# Substitutions in a minibinder against bacterial tRNA-specific adenosine deaminase

The target, a bacterial tRNA-specific adenosine deaminase: MTDSFFDLALQEAKYAYDRDEVPVGAVIVCNEQVLVKTHNRKQAQKDGLAHAEILAIQEAQNSLNDWRLTECDLYVTLEPCVMCMGAIFHARFRRLIYGTPDYKWGGESLFNMLSEPKLNHHLEFTCLESSESAQLLTSFFQQKRQKKKKENSC

The starting binder, 88 residues long: MTEEELKKIIEYIAELFKKYGEGYEKVKEYKKIILKLIKNGQLKEAKRYAVKNFGIELSEEAKDEVADFLYEKNEELAGKFIRMMYSR

Co-folded model of the target and the binder:
Amino acid sequence: MTDSFFDLALQEAKYAYDRDEVPVGAVIVCNEQVLVKTHNRKQAQKDGLAHAEILAIQEAQNSLNDWRLTECDLYVTLEPCVMCMGAIFHARFRRLIYGTPDYKWGGESLFNMLSEPKLNHHLEFTCLESSESAQLLTSFFQQKRQKKKKENSC
Amino acid sequence: MTEEELKKIIEYIAELFKKYGEGYEKVKEYKKIILKLIKNGQLKEAKRYAVKNFGIELSEEAKDEVADFLYEKNEELAGKFIRMMYSR
């Protein structure tokens, strides 16, 4: 069940990959039902805030007509950045499940935002160490790097 | 990312810069600090320092050269370097 929900987030990440977006997907589950599936849309919306997590939270709050997501779990393929960690805390999720660390912008990796009890009062969290999530991101960035090298060499 | 993996990445970066000479003294200093942080049990701070000094401050050309070198040495480590240096 938990792996099944995370697999849906991975599928959203693959949709982002196919649309030339950094491949991050998110799923919100409430009462064991999938409420929202999203993926990164930064390029498509021309909006630096259009991370999978932000889009998912906005859609879920609208769907439930409530800003509190206290009975909901968030599945996301990449460790949330500082911005998204703040949004996750304000949405008051029950659990955060994420696939792989983000060494550059991850709120936990950089600042212990999930581990700090003065900041994280109630959110349960787990990193799955998903090799598939990591490989998808690596493949995307490697592809972009190789494409840029071809353009520069011509 | 483990302590051993970070150590190996830093060692390969230093090896590459030693060949070219330019920037090698800075990379030696970065390596020394990262290894000290690891020894003190500060792996998260070591990763943060590495990201700042190799991921944010390096030119795109330098990052690309490091990536190519790491792919020649160890594909798994190269993948982890890519994930340190690039983001959404």
């Amino acid at each position: 069940m938990t792996d099944s929900f995370f697999d849906l987030a991975l599928q959203e990440a693959k949709y982002a990959y196919d649309r030339d977006e950094v491949p991050v997907g998110a799923v919100i589950v409430c009462n064991e039902q999938v409420l929202v599936k999203t993926h990164n849309r930064k390029q498509a919306q021309k909006d630096g805030l259009a991370h999978a997590e932000i889009l998912a939270i906005q859609e879920a709050q609208n769907s439930l007509n409530d800003w509190r997501l206290t009975e909901c779990d968030l599945y996301v393929t990449l460790e949330p950045c500082v911005m998204c960690m703040g949004a996750i805390f304000h949405a008051r999720f029950r659990r955060l499940i994420y696939g792989t660390p983000d060494y550059k912008w991850g709120g936990e990796s950089l600042f212990n935002m999930l581990s700090e009890p003065k900041l994280n009062h109630h959110l349960e969290f787990t990193c799955l160490e998903s090799s598939e999530s990591a490989q998808l991101l690596t493949s995307f960035f490697q592809q972009k790097r190789q494409k840029k090298k071809k353009e520069n060499s011509c | 990312m483990t302590e051993e993996e970070l150590k190996k990445i830093i060692e390969y970066i230093a090896e590459l810069f030693k060949k070219y000479g330019e920037g090698y003294e800075k990379v030696k200093e970065y390596k020394k600090i990262i290894l000290k942080l690891i020894k003190n049990g500060q792996l998260k701070e070591a990763k943060r320092y590495a990201v700042k000094n190799f991921g944010i401050e390096l030119s795109e050309e330098a990052k690309d050269e490091v990536a190519d070198f790491l792919y020649e040495k160890n594909e798994e480590l190269a993948g982890k370097f890519i994930r340190m240096m690039y983001s959404r």

The site has three parts. Binder helix 3 lies along target residues Y103 to N112, a mix of hydrophobic and polar side chains. Helix 4 faces a target helix bearing Q142 and the positively charged R145 and K149. Helix 5 and the tail run past target T100 and F141 toward a pocket lined by target V22, V24, H51 and E53.

All structures and outcomes here are computed, and none has been measured. Each trial alters the template, meaning the best design so far. Residues belong to the binder unless assigned to the target.

## Trial 1: S59->D/M84->L

S59 sits in a loop with no steady target contact, while M84 in helix 5 rests against target Y103. What does S59->D/M84->L do?

Prediction: The modelled interaction is about the same, and the template stays. D59 finds no steady partner, and L84 still meets target Y103, suggesting that another hydrophobic side chain can stand in for methionine.

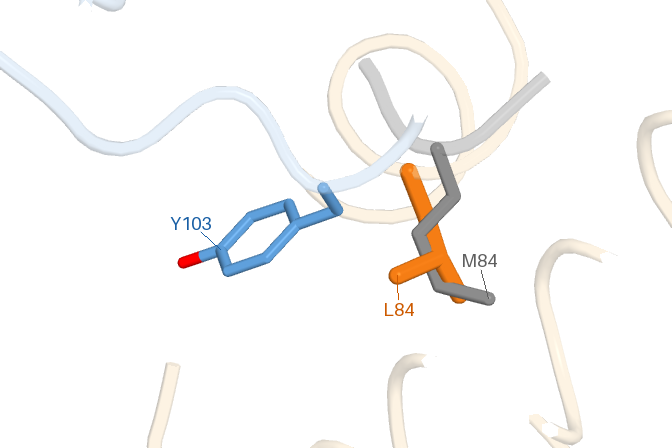
M84->L beside target Y103, with the old side chain gray, the new one orange and the target blue. In every panel, a dashed line is a polar contact in that particular model; a bond that most other predictions lack is treated as absent in the text.

## Trial 2: K44->Q/V51->Y

In helix 3, K44 forms a salt bridge with target E108 and hydrogen bonds to its backbone and to target N112. V51 touches target Y103 and K104. How does K44->Q/V51->Y fare?

Prediction: The variant is predicted to bind worse and is set aside. Its placement is too uncertain to read contacts from. Glutamine lacks the charge for the salt bridge, and tyrosine may crowd the space valine fills, so either could be responsible.

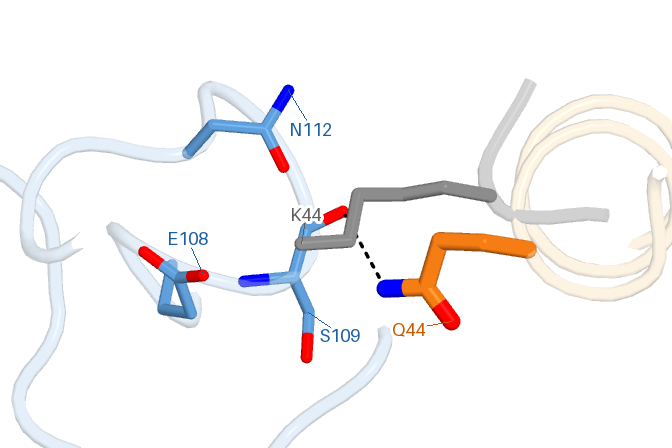
K44->Q with target E108, S109 and N112.

## Trial 3: I56->E

I56, in helix 3, makes no lasting contact with the target. What follows from I56->E?

Prediction: The modelled interaction gets stronger, and this variant becomes the template. E56 has no steady partner either. Elsewhere, R83 gains contact with target Y103, V51 loses it, and K63 no longer lies near the like-charged target K104. Reduced repulsion might help, but no direct contact explains the gain.

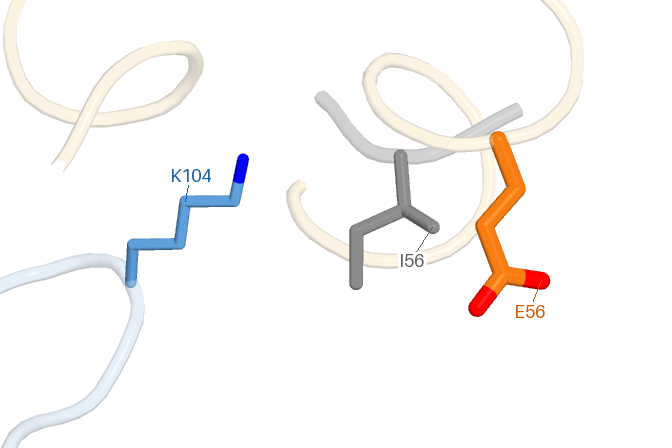
I56->E with target K104.

## Trial 4: Y71->F/S87->G

Y71 in helix 4 touches and hydrogen bonds to target Q142, and S87 in the tail lies against target K104. What is the effect of Y71->F/S87->G?

Prediction: Expected binding is essentially unchanged, and neither substitution is kept. F71 still leans on target Q142, while G87 only grazes its target neighbours. Neither hydroxyl appears essential in this template.

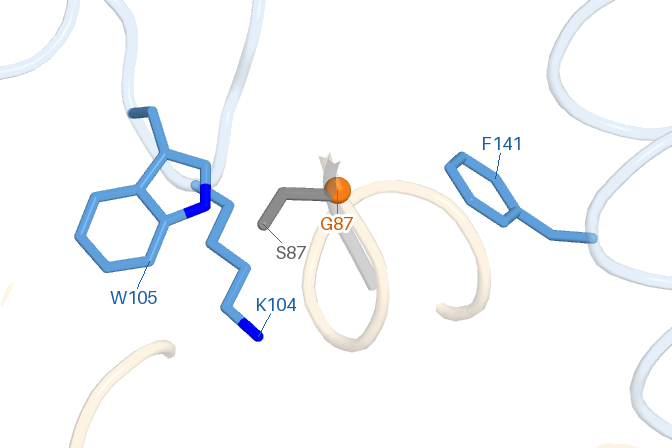
S87->G among target K104, W105 and F141.

## Trial 5: Y71->E

What happens when Y71->E replaces the ring against target Q142 with an acidic side chain?

Prediction: The variant is predicted to bind about as well, so the template keeps Y71. E71 hydrogen bonds to target Q142 and adds a salt bridge to target R145. Meanwhile D64 loses its packing against target R145, and M84 against target Y103, which may offset the new bridge.

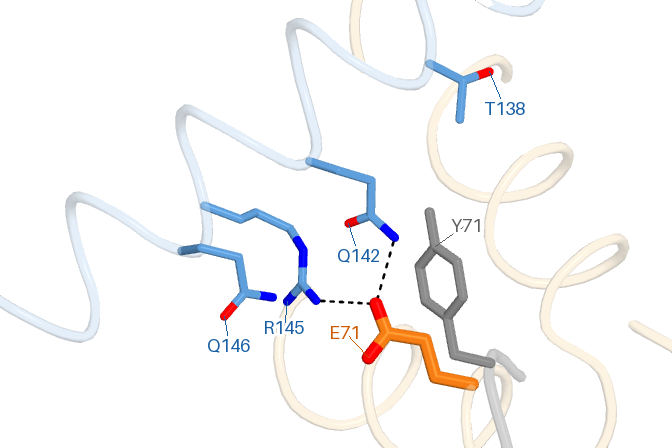
Y71->E with target T138, Q142, R145 and Q146.

## Trial 6: K44->L/R48->Y

K44 engages target E108, S109 and N112. One turn along helix 3, R48 lies against target L110 and hydrogen bonds to its backbone. How does K44->L/R48->Y compare?

Prediction: The modelled interaction gets weaker, and the pair is dropped. L44 settles against target L110, which Y48 merely brushes. Hydrophobic contact seems a poor exchange for the lost salt bridge and hydrogen bonds, though the two substitutions cannot be judged separately.

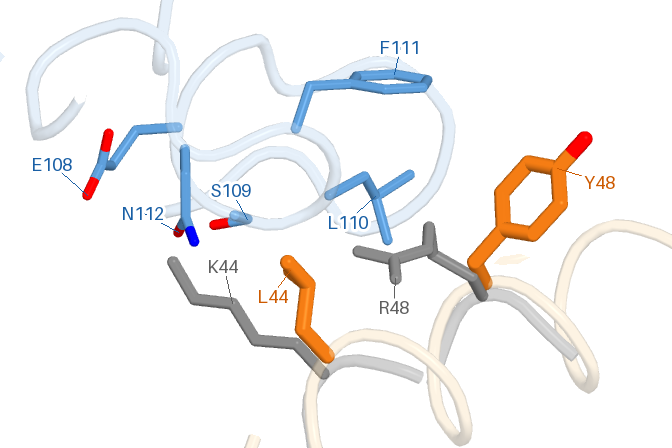
K44->L/R48->Y along target E108 to N112.

## Trial 7: M84->Q/Y86->D

M84 contacts target Y103, and Y86 in the tail rests on target F141. What comes of M84->Q/Y86->D?

Prediction: This variant is predicted to bind far worse, leaving the template as it is. No reliable bound arrangement emerges. Both substitutions put strongly polar groups where the target offers aromatic rings, and a charge beside target F141 could be costly, but each one's share is unknown.

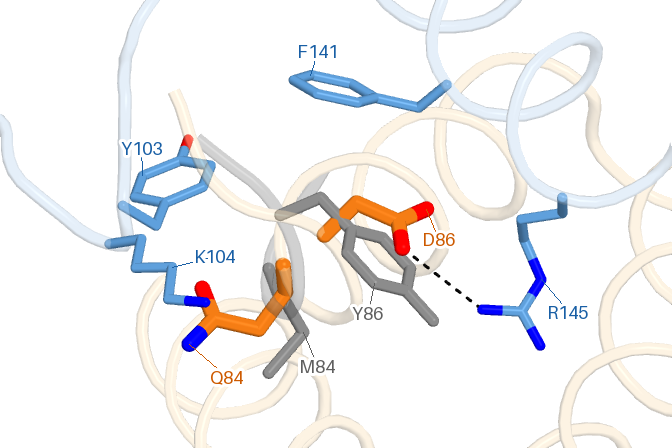
M84->Q/Y86->D with target Y103, K104, F141 and R145.

## Trial 8: D68->K

D68 in helix 4 forms salt bridges with target R145 and K149. What does the charge reversal D68->K do?

Prediction: The modelled interaction gets much weaker, so D68 stays. K68 hardly reaches target R145, and nearby D64 loses its packing against target R145 and K149. Since this substitution stands alone, the likely cause is the exchange of attraction for repulsion at a basic patch.

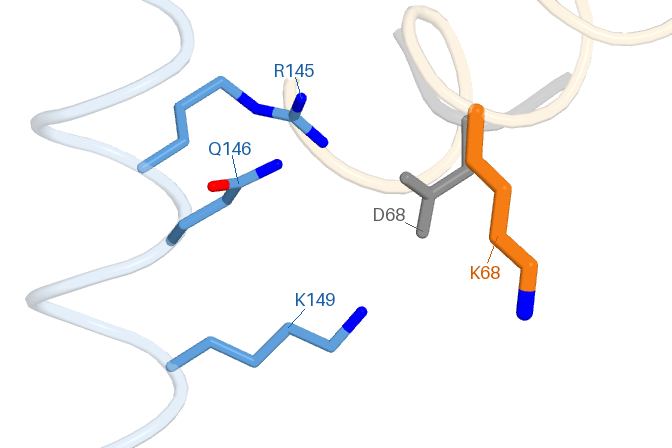
D68->K facing target R145, Q146 and K149.

## Trial 9: D68->L/R88->L

D68 pairs with target R145 and K149. The terminal R88 touches target V22 and V24, hydrogen bonds to target H51 and forms a salt bridge with target E53. How does D68->L/R88->L fare?

Prediction: Binding is predicted to be far worse, and the template stands. The variant cannot be placed with confidence. Leucine can supply packing but no salt bridges, so lost charge pairing at either site, or both, probably contributes.

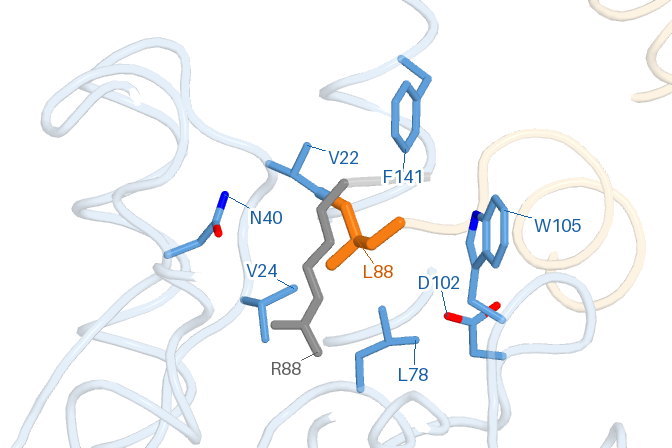
R88->L with target V22, V24, N40, L78, D102, W105 and F141.

## Trial 10: K47->L/A67->I

K47 in helix 3 has no steady target contact in this template, and A67 in helix 4 touches target R145. What results from K47->L/A67->I?

Prediction: The variant is predicted to bind better, and both substitutions enter the template. L47 nestles against target Y103 and L110, while I67 keeps the contact with target R145. The added hydrophobic packing is a plausible reason, although isoleucine's extra bulk may matter too.

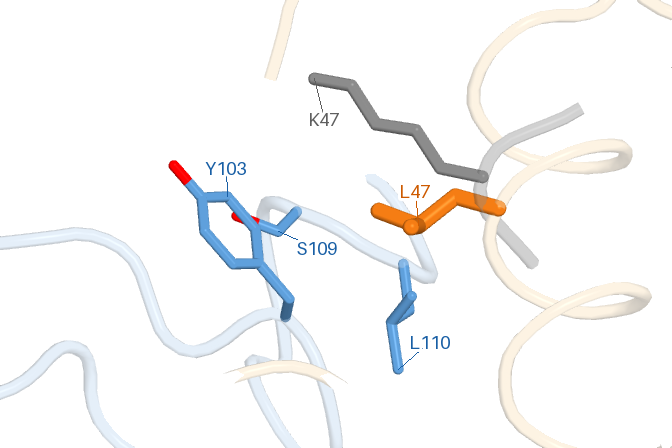
K47->L with target Y103, S109 and L110.

## Trial 11: E56->V/Y71->E

E56 still lacks a steady partner, and Y71 rests against target Q142. What does E56->V/Y71->E change?

Prediction: The modelled interaction gets stronger, making this the template. V56 makes no steady contact, while E71 hydrogen bonds to target Q142 and pairs with target R145. V51 regains target Y103, though L47 loses target L110. Unlike in trial 5, D64 gains packing against target R145. Because Y71->E alone makes little difference there, the benefit may depend on V56 or on the presence of L47 and I67.

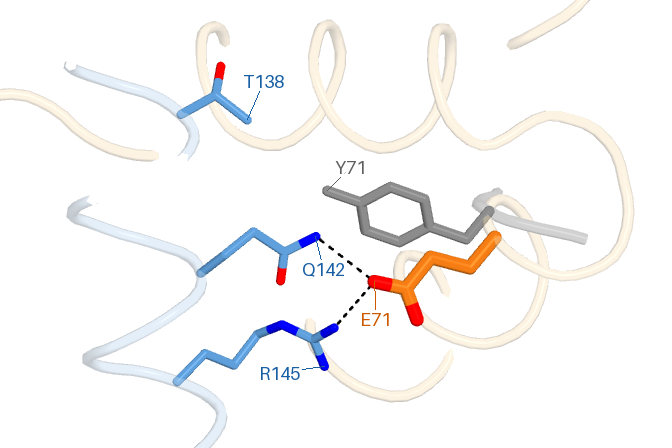
Y71->E with target T138, Q142 and R145.

## Trial 12: V51->L/R88->D

V51 touches target Y103 and K104. R88 fills the pocket by target E53, and its backbone now hydrogen bonds to target W105. How does V51->L/R88->D compare?

Prediction: The variant is predicted to bind far worse and is not kept. The binder shifts, L51 touches only target Y103, and D88 retains just the backbone bond. Aspartate is probably too short for the pocket and repelled by target E53, though L51 may contribute.

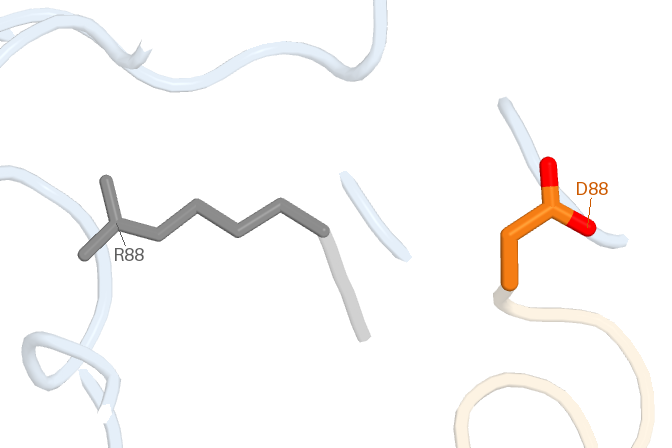
R88->D with the old binder laid onto the new pose and no target residue close enough to draw.

## Trial 13: M1->R/R88->E

M1, in the opening loop, meets target Y103 through packing and a backbone hydrogen bond, while R88 engages target H51 and E53. What follows from M1->R/R88->E?

Prediction: The modelled interaction is much weaker, and the template is unchanged. The complex is too uncertain to assign contacts. Another acid in place of the partner of target E53 is a likely problem, but its effect cannot be separated from that of R1.

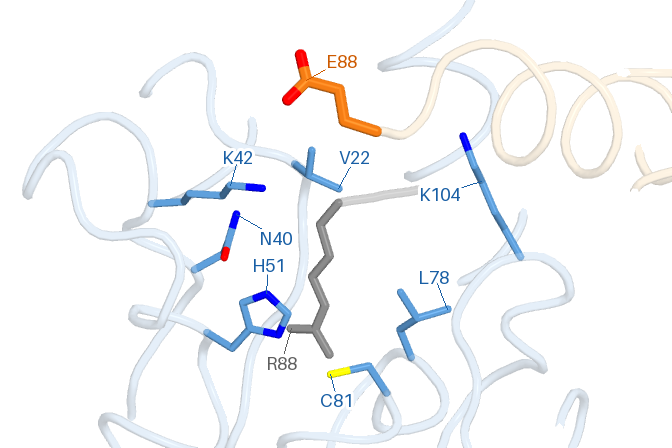
R88->E, laid onto the earlier design's pose, with target V22, N40, K42, H51, L78, C81 and K104.

## Trial 14: R83->K

R83 in helix 5 hydrogen bonds to target T100 and the backbone of target P101, and lies against target Y103, A134 and L137. What does R83->K do?

Prediction: The lysine variant is predicted to bind worse, so R83 remains. K83 keeps both hydrogen-bond partners and target A134, but trades packing against target Y103 and L137 for target T100 and T138. With the charge conserved, arginine's longer reach and flat tip probably make the difference.

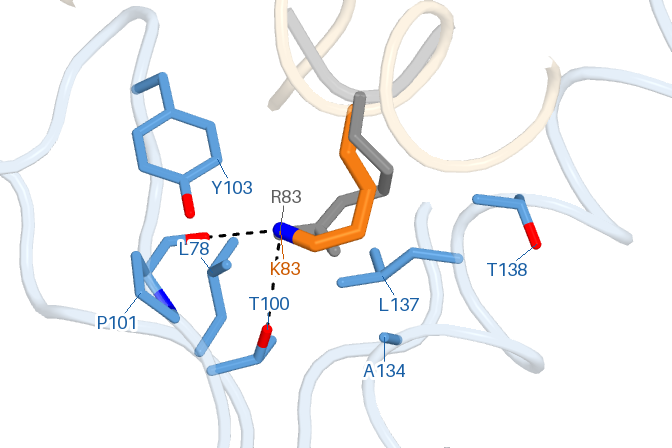
R83->K among target L78, T100, P101, Y103, A134, L137 and T138.

## Trial 15: M1->I/K44->I

M1 contacts target Y103, and K44 bonds to target E108 and N112. What is the effect of M1->I/K44->I?

Prediction: The modelled interaction gets far weaker, and neither is carried forward. I1 has no steady contact, and I44 touches target Y103, which L47 and V51 both lose. Removing the lysine's polar bonds may let helix 3 slip, though the loss of M1 could also count.

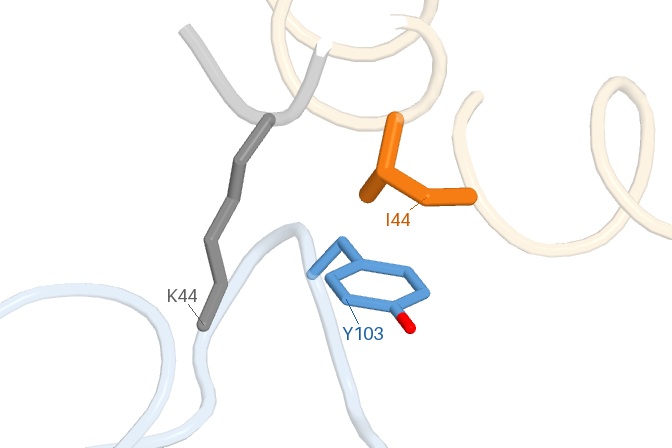
K44->I beside target Y103, with the old binder laid onto the new pose.

## Trial 16: M84->Q/S87->I

M84 now only skims target Y103 and K104, while S87 hydrogen bonds to target D102 and touches target K104. How does M84->Q/S87->I fare?

Prediction: The variant is predicted to bind far worse and is set aside. Its position on the target is unresolved. Since glycine is tolerated at position 87, isoleucine's bulk is a likelier problem than the missing hydroxyl. Q84, shared with trial 7, is also suspect.

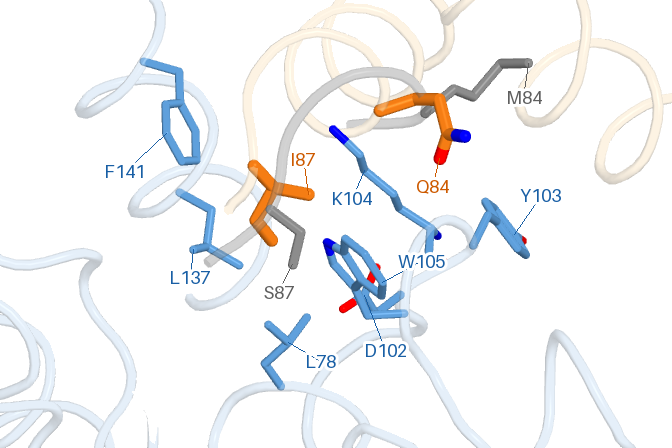
M84->Q/S87->I with target L78, D102, Y103, K104, W105, L137 and F141.

## What does this target want from a binder?

The best design comes from trial 11. It carries K47->L/I56->V/A67->I/Y71->E relative to the start and is predicted to bind far better, with a confidently modelled interface.

Its sequence: MTEEELKKIIEYIAELFKKYGEGYEKVKEYKKIILKLIKNGQLKEALRYAVKNFGVELSEEAKDEVIDFLEEKNEELAGKFIRMMYSR

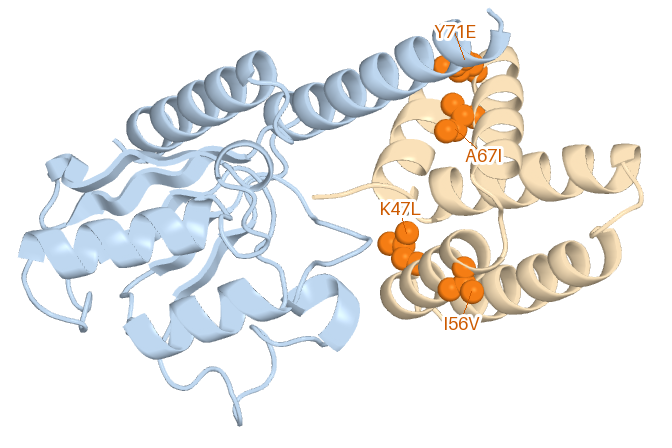
The whole final complex, with the target pale blue, the binder pale orange and side chains that differ from the start as orange spheres.

The predictions favor an acidic face on helix 4 opposite target R145 and K149, with D68 supported by D64 and E71. They also favor arginine over lysine at position 83. Single substitutions back the choices at 68 and 83. K44 beside target E108 and R88 beside target E53 look important too, since every variant replacing either is predicted to bind worse, although each carries a second substitution.

Around these charges, the predictions favor hydrophobic packing: M1, L47 and V51 against target Y103, I67 against target R145, and Y86 against target F141. Position 84 accepts methionine or leucine, and position 87 a small residue. Position 56 can affect the outcome without any steady contact.

The predictions argue against a positive charge at 68 and, less directly, against acids at 86 or 88, uncharged residues at 44, glutamine at 84 and bulk at 87.